# Mutational analysis of a minibinder against a DUF5072 domain-containing protein

The target was a DUF5072 domain-containing protein, modelled with this sequence: MYKQLGLVDLISAIQKKVQDNTGAKCYDSVPDNAPSPFYFAEVIGKRPAHSKTMWRDIFTVWIHAIAEPGGSSVQIYELIQNLEEALSEDIELPEGFDLIMQTNNGVQTIKTDETNEKHAVLAYEFMICYGFKCKI

The starting minibinder had this sequence: SREIVEKLIENIREHLREAEELFVDDPENYEADLEEGKQDIMLWIGGYIRKYKLSKEEKREIEREFEKNYEKYRKEVKRRVEEKRNQ

Computed backbone of the complex, before any changes:
Amino acid sequence: MYKQLGLVDLISAIQKKVQDNTGAKCYDSVPDNAPSPFYFAEVIGKRPAHSKTMWRDIFTVWIHAIAEPGGSSVQIYELIQNLEEALSEDIELPEGFDLIMQTNNGVQTIKTDETNEKHAVLAYEFMICYGFKCKI
Amino acid sequence: SREIVEKLIENIREHLREAEELFVDDPENYEADLEEGKQDIMLWIGGYIRKYKLSKEEKREIEREFEKNYEKYRKEVKRRVEEKRNQ
Repeated sequence: MYKQLGLVDLISAIQKKVQDNTGAKCYDSVPDNAPSPFYFAEVIGKRPAHSKTMWRDIFTVWIHAIAEPGGSSVQIYELIQNLEEALSEDIELPEGFDLIMQTNNGVQTIKTDETNEKHAVLAYEFMICYGFKCKI
Repeated sequence: SREIVEKLIENIREHLREAEELFVDDPENYEADLEEGKQDIMLWIGGYIRKYKLSKEEKREIEREFEKNYEKYRKEVKRRVEEKRNQ
């Protein structure tokens, strides 16, 4: 018997770590007219990763970086670097949830969007242990 | 820092106690499962070391205590599985 990590708690922990370590805003839902630059995080998937001894899930999260409008790529490269440095530290989860692995799966895309803002997507995985398996 | 290390060691002992019954109830592949469980707990310990930024010395102490406790646990699981097989 175990309580699973809620998606709200996961996203909140990611937002907090990114904001604390970069100084930039990290949204879970981008408000209308949010001023660039900013990050936002979205949960892409959740899959069981239980072992013989542990109840575990792996969560896949995309973190988007949005640079100010302009012609130079310097800002988006700096946002990527700052994000990777921020998440070189583990996120902090609520009591009862143990982070086993936090994996940087790298930059997935860099594009210029319709508003002339550079947009990068980075993929992260979080393996969360809920506890050891006991006789059920 | 010392308090954190002692608390982690206590948690390791509790986790091993909680896991013991699982291996006794599934005896056919217990040795491979014990090795997998050891690796799982080592990953969990790694997460804790990172969370609290423990020193190399603290890491070595935790790893030694884990190895010691896991070996006792492994021997006890083996003993109980062998006893069950001989019924």

All structures and effects on binding described here were predicted by computation, and none was measured in a laboratory.

## The polar contacts of helix 2

The first variant combined D33S+G37M in the binder's second helix. D33 had formed a salt bridge with target K52, while G37 had no lasting contact. Predicted affinity was about the same, so the starting sequence remained the working design. S33 hydrogen-bonded to target K52 and M37 rested against target T53, while binder F23 lost contact with both. The new interactions may have balanced the losses.

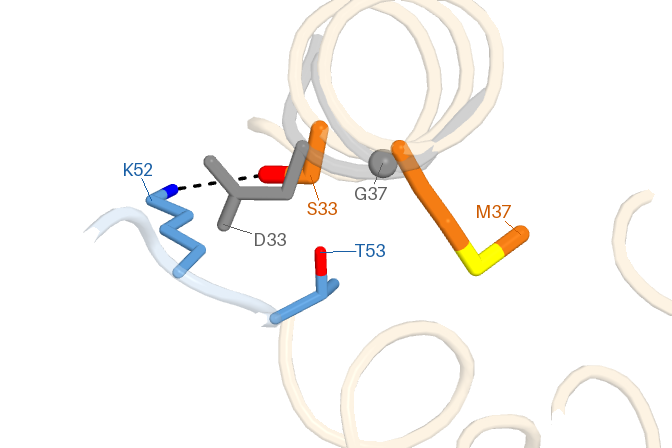
D33S+G37M is shown with old side chains in gray, new ones in orange, and target K52 and T53 in blue. In every panel, a dashed line is a polar contact in that particular model; the text follows the consensus of the predictions, so the two can differ.

D33Q+D40N replaced the same aspartate along with D40, which had hydrogen-bonded to target S51 and T53, lain against M54 and paired with R56. The variant was predicted to impair binding and was set aside. Q33 and N40 hydrogen-bonded to target K52 and R56, respectively, but both salt bridges were gone. Neutral amides probably suited these cationic partners less well, although neither mutation could be blamed individually.

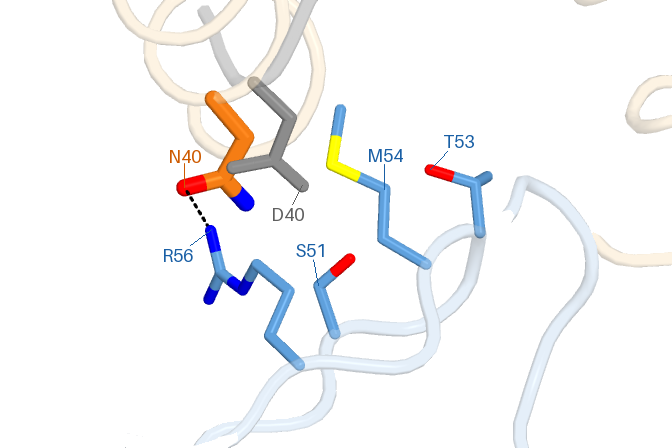
D40N is shown with target S51, T53, M54 and R56.

D40Y, made alone, put an aromatic ring in place of the carboxylate facing target R56. Predicted affinity was much lower. No reliable binding pose emerged, so new contacts could not be assigned; losing the salt bridge and its neighbouring hydrogen bonds was a plausible cause.

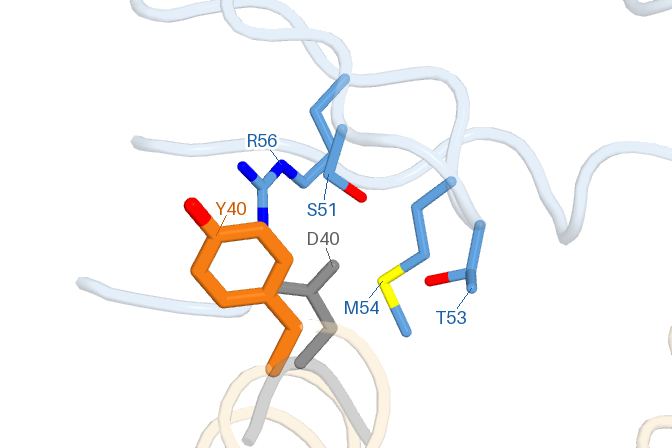
D40Y is laid onto the earlier design's pose beside target S51, T53, M54 and R56.

D26K+R50I altered two charged residues. D26, in a binder loop, had paired with target K52, while R50 had formed a salt bridge with target D90 and a hydrogen bond to the backbone of target I100. The pair was expected to reduce affinity sharply, and the binder could not be placed with confidence. Repulsion between lysines, loss of the arginine's bonds, or both might have been responsible.

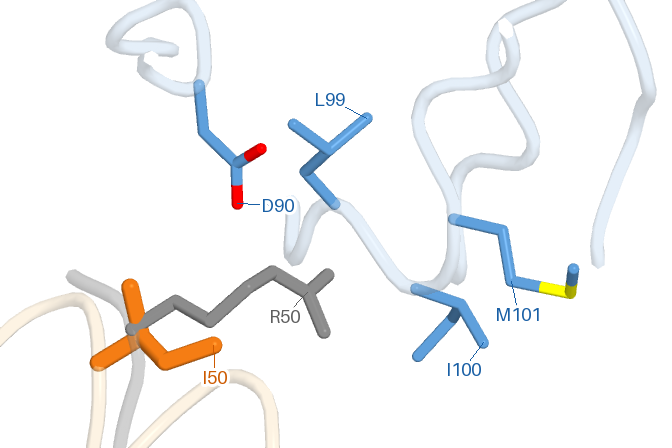
R50I is shown with target D90, L99, I100 and M101.

I41V+R50K shortened I41, which had only grazed target M54 and F132, and put lysine in place of the arginine facing target D90. This was predicted to impair binding severely, and the arrangement of the complex was uncertain. Lysine retains the charge but lacks arginine's branched array of hydrogen-bond donors, which offered one explanation, though the valine could also have contributed.

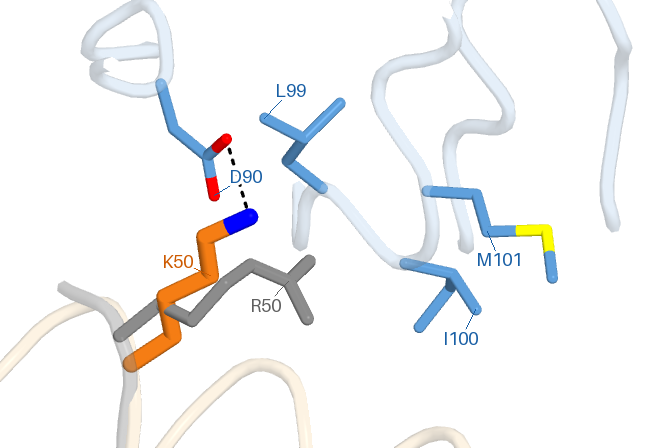
R50K appears beside target D90, L99, I100 and M101.

## The surface around target F132 and its polar flanks

A19V enlarged a residue in helix 1 that had made no persistent target contact. Predicted affinity changed little, and the mutation was not retained. V19 reached target F132 and binder L22 met target K133, but this extra packing apparently offered little net benefit.

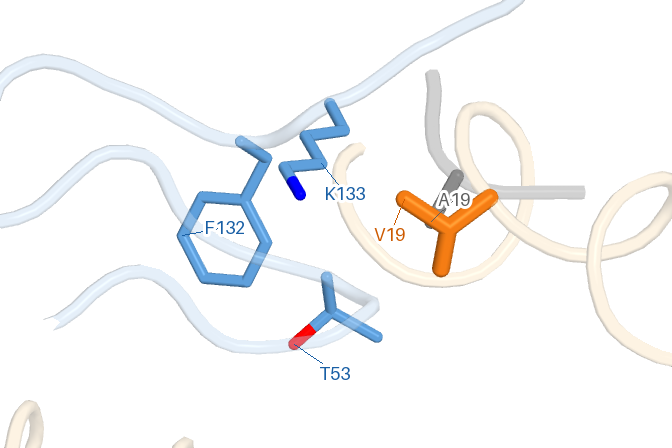
A19V is shown with target T53, F132 and K133.

L22Y+D40W introduced aromatics at L22, which had leaned on target K52, and at the aspartate paired with target R56. Predicted affinity was lower. Y22 only brushed target K52 and K133, while W40 lay against target M54, R56 and M127 without the former polar bonds. Because this tryptophan variant fared less badly than D40Y, bulk alone seemed an unlikely explanation; the lost charge was common to every replacement of D40.

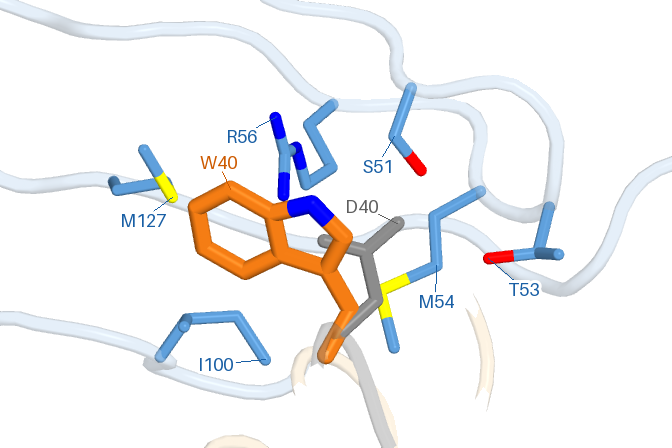
D40W is shown among target S51, T53, M54, R56, I100 and M127.

E36V replaced a glutamate that had skimmed target S51 and K52. It was expected to leave affinity essentially unchanged and was not adopted. V36 made no lasting contact, suggesting that an acid merely near the target lysine contributed little.

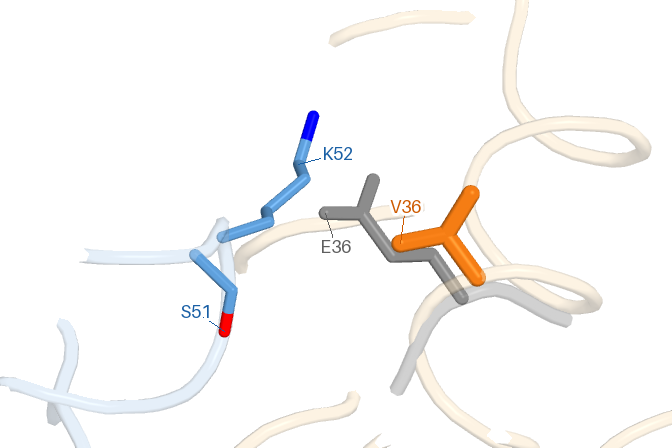
E36V appears with target S51 and K52.

I41V was next made alone, trimming the side chain at the edge of target M54 and F132. Predicted affinity stayed about level, and the working design kept isoleucine. V41 settled against target F132. This tolerance pointed to R50K as the likely source of the earlier pair's large loss.

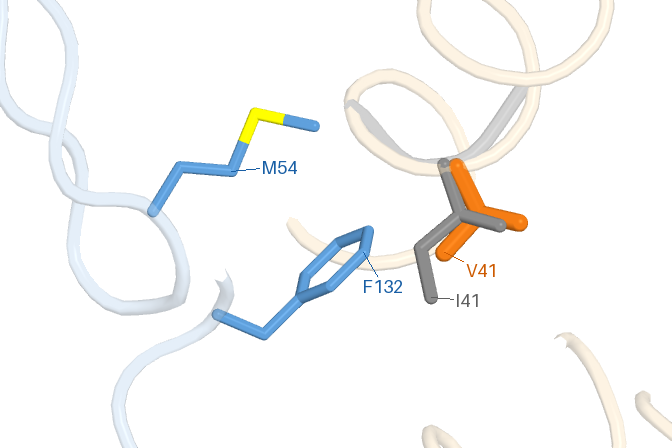
I41V is shown with target M54 and F132.

R50W exchanged the arginine linking target D90 and the I100 backbone for tryptophan. The mutation was expected to reduce affinity greatly, and it yielded no dependable pose. With isoleucine, lysine and tryptophan variants all faring poorly, the site appeared to need both arginine's charge and its hydrogen-bonding geometry.

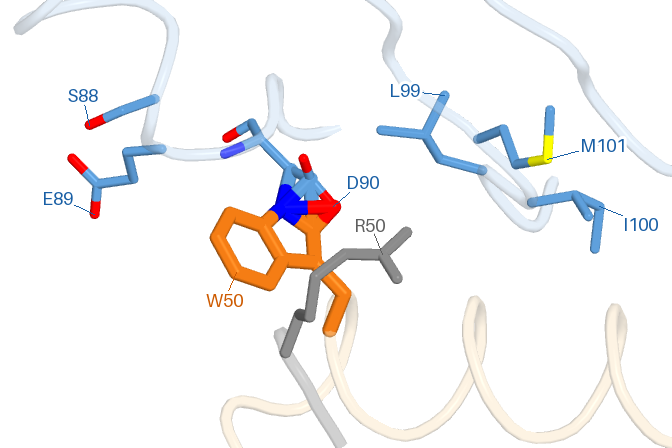
R50W is shown with target S88, E89, D90, L99, I100 and M101.

## The target's C-terminal tail and K52 loop

D25N+D26L removed the acids that had formed salt bridges with target K135 and K52, respectively. Little effect on binding was predicted, and the starting sequence was kept. Neither new residue held a target contact, and binder F23 left target K52, but binder E36 gained a hydrogen bond to that lysine's backbone. These salt bridges seemed dispensable, perhaps because water competes well for exposed charges or because the new bond compensated.

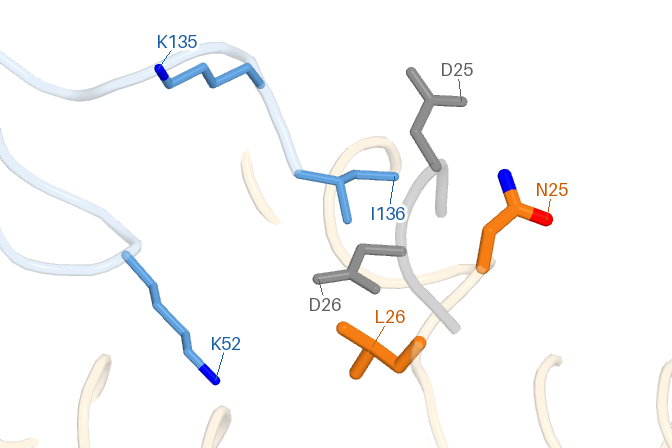
D25N+D26L is shown with target K52, K135 and I136.

N11E+E18N changed two positions in helix 1: N11 had no regular partner on the target, and E18 had rested against target C134. Predicted affinity was higher, and this variant became the working design. E11 remained out of contact, while N18 lightly touched target C134 and K135. Binder L22 gained a backbone hydrogen bond to target K52 and packing against K133, whereas binder L43 parted from target I100. A subtle repositioning may have helped, but the mutated residues' own contacts did not explain the gain, and neither mutation was tested alone.

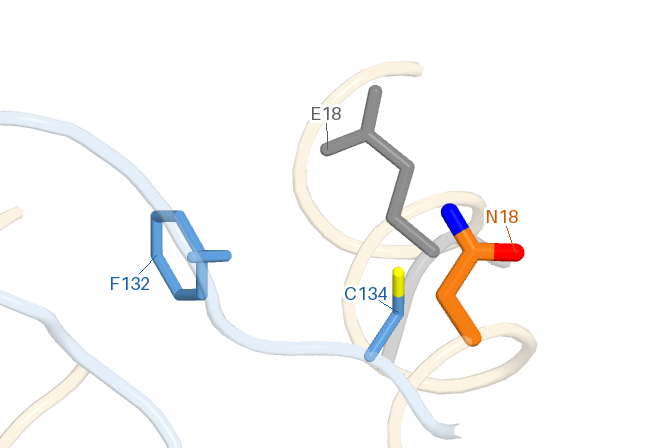
E18N appears beside target F132 and C134.

On this new background, D33L+G47S replaced the aspartate paired with target K52 and a glycine that had scarcely reached target L99. The combination was predicted to impair binding and was dropped. L33 still lay against target K52 but could form no salt bridge, and S47 grazed target D98, L99 and I100. Among other shifts, binder R50 gained a hydrogen bond to the backbone of target L99, while binder W44 lost its packing against target M54. Either the missing charge or the disturbance around W44 could have outweighed the gains.

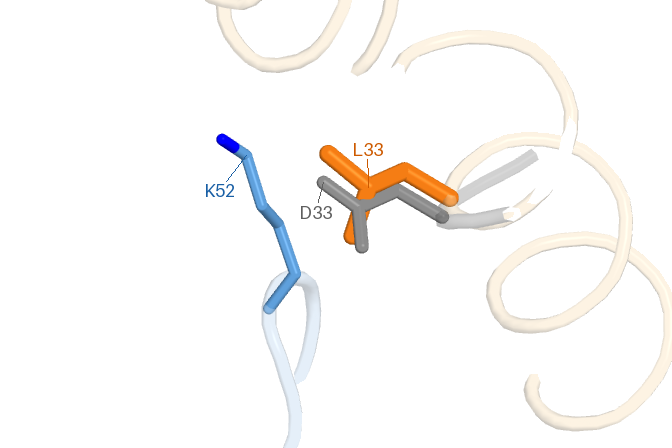
D33L is shown with target K52.

## Helix 1 and the surrounding salt bridges

A19T modified an alanine that, in the working design, made only glancing contact with target T53 and K133. It was expected to enhance affinity and was carried forward with N11E+E18N. T19 fitted against target T53 and F132, binder L22 also reached target T53, and binder D26 added a backbone hydrogen bond to target K52. With both a methyl and a hydroxyl, threonine may have suited this partly polar surface. Valine had been tested on a different background, however, so the hydroxyl's role remained uncertain.

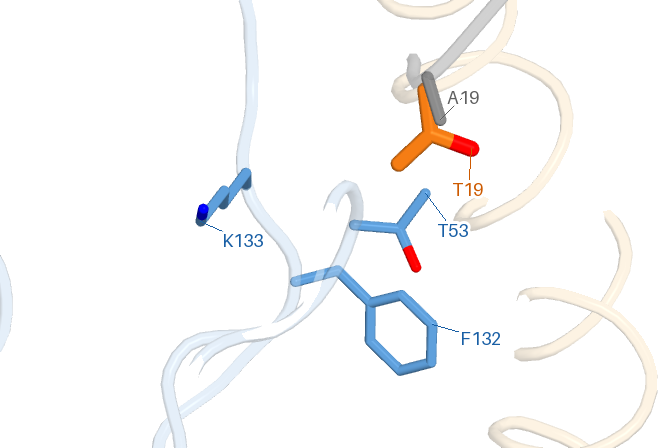
A19T is shown with target T53, F132 and K133.

K53M replaced a binder loop lysine that formed a salt bridge with target E89. Predicted affinity hardly moved, and the lysine stayed. M53 had no stable target contact, which suggested that this ion pair added little.

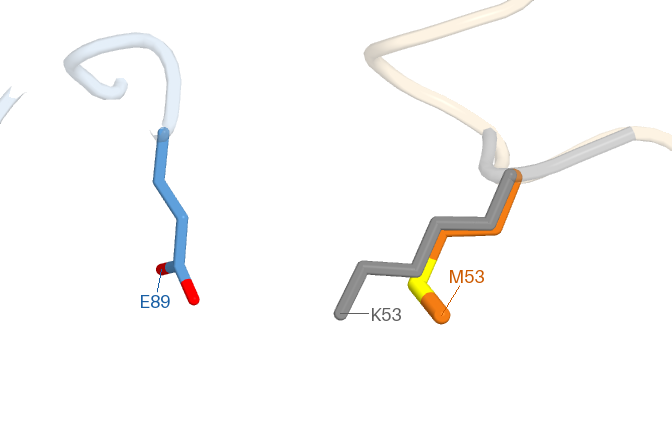
K53M appears with target E89.

D33N exchanged the aspartate paired with target K52 for a neutral residue of nearly the same shape. Predicted affinity was lower than for the working design. N33 kept the packing but lost the salt bridge, and target K52 also lost its contact with binder F23 and its backbone hydrogen bond with binder D26. This single mutation gave the clearest sign that charge mattered here. In D33S+G37M, the serine's hydrogen bond or the methionine's packing may have masked that cost.

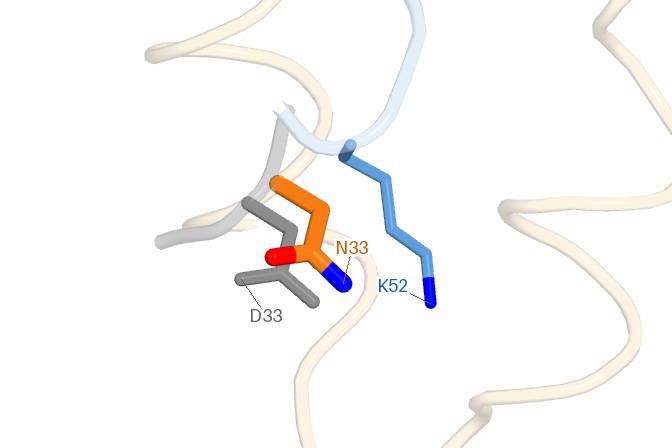
D33N is shown beside target K52.

H15K+G47S changed the histidine lying against target F132 and the glycine at the fringe of target L99. The variant was predicted to impair binding substantially. K15 still met target F132, and S47 again brushed target D98, L99 and I100. Despite some new hydrogen bonds, binder T19 lost contact with target T53, binder D26 lost its backbone bond to target K52, and binder W44 left target M54. That last change occurred in both G47S variants, hinting that serine disturbed the tryptophan's fit. A flexible lysine might also have replaced the histidine ring poorly, but the two effects could not be separated.

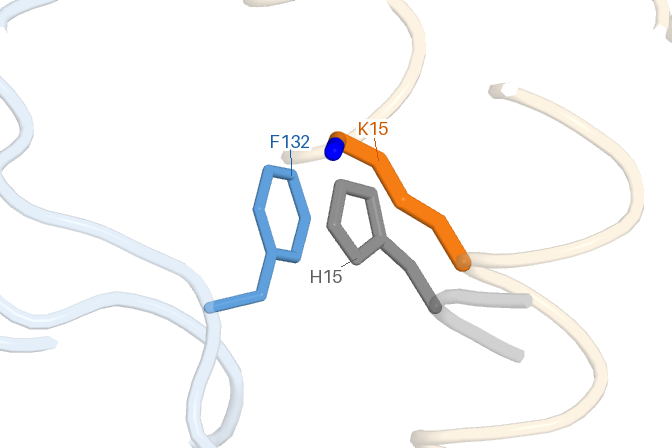
H15K is shown with target F132.

## The interface as a whole

The best design carried N11E+E18N+A19T. Its predicted affinity was much higher than that of the starting binder, and its interface was modelled with confidence.

Its sequence was: SREIVEKLIEEIREHLRNTEELFVDDPENYEADLEEGKQDIMLWIGGYIRKYKLSKEEKREIEREFEKNYEKYRKEVKRRVEEKRNQ

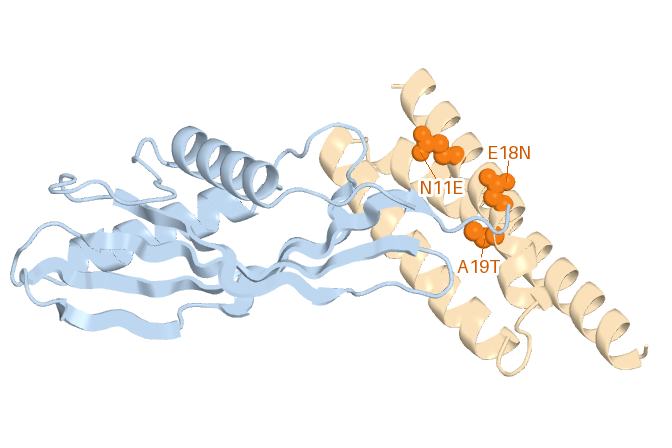
The final complex is shown with the target in pale blue, the binder in pale orange and the side chains of N11E+E18N+A19T as orange spheres.

The predictions favored a binder with arginine at position 50, engaging target D90 and the I100 backbone, and aspartates at 40 and 33, pairing with target R56 and K52. Around these anchors, binder H15, I41 and W44 covered target F132, W44 also met target M54 and hydrogen-bonded to D98, and binder L22 and F23 lay against target K52 and T53. F23 and W44 were never mutated, so their importance was inferred from contacts alone. Threonine was favored at 19, between target T53 and F132, on a background of glutamate at 11 and asparagine at 18.

Binder positions 25, 26, 36 and 53 tolerated the neutral replacements tried, and 41 accepted valine. The predictions argued against replacing R50, even with lysine, putting aromatics at 40, or removing the charge at 33 or 40 without compensation. More tentatively, they favored keeping histidine at 15 and glycine at 47.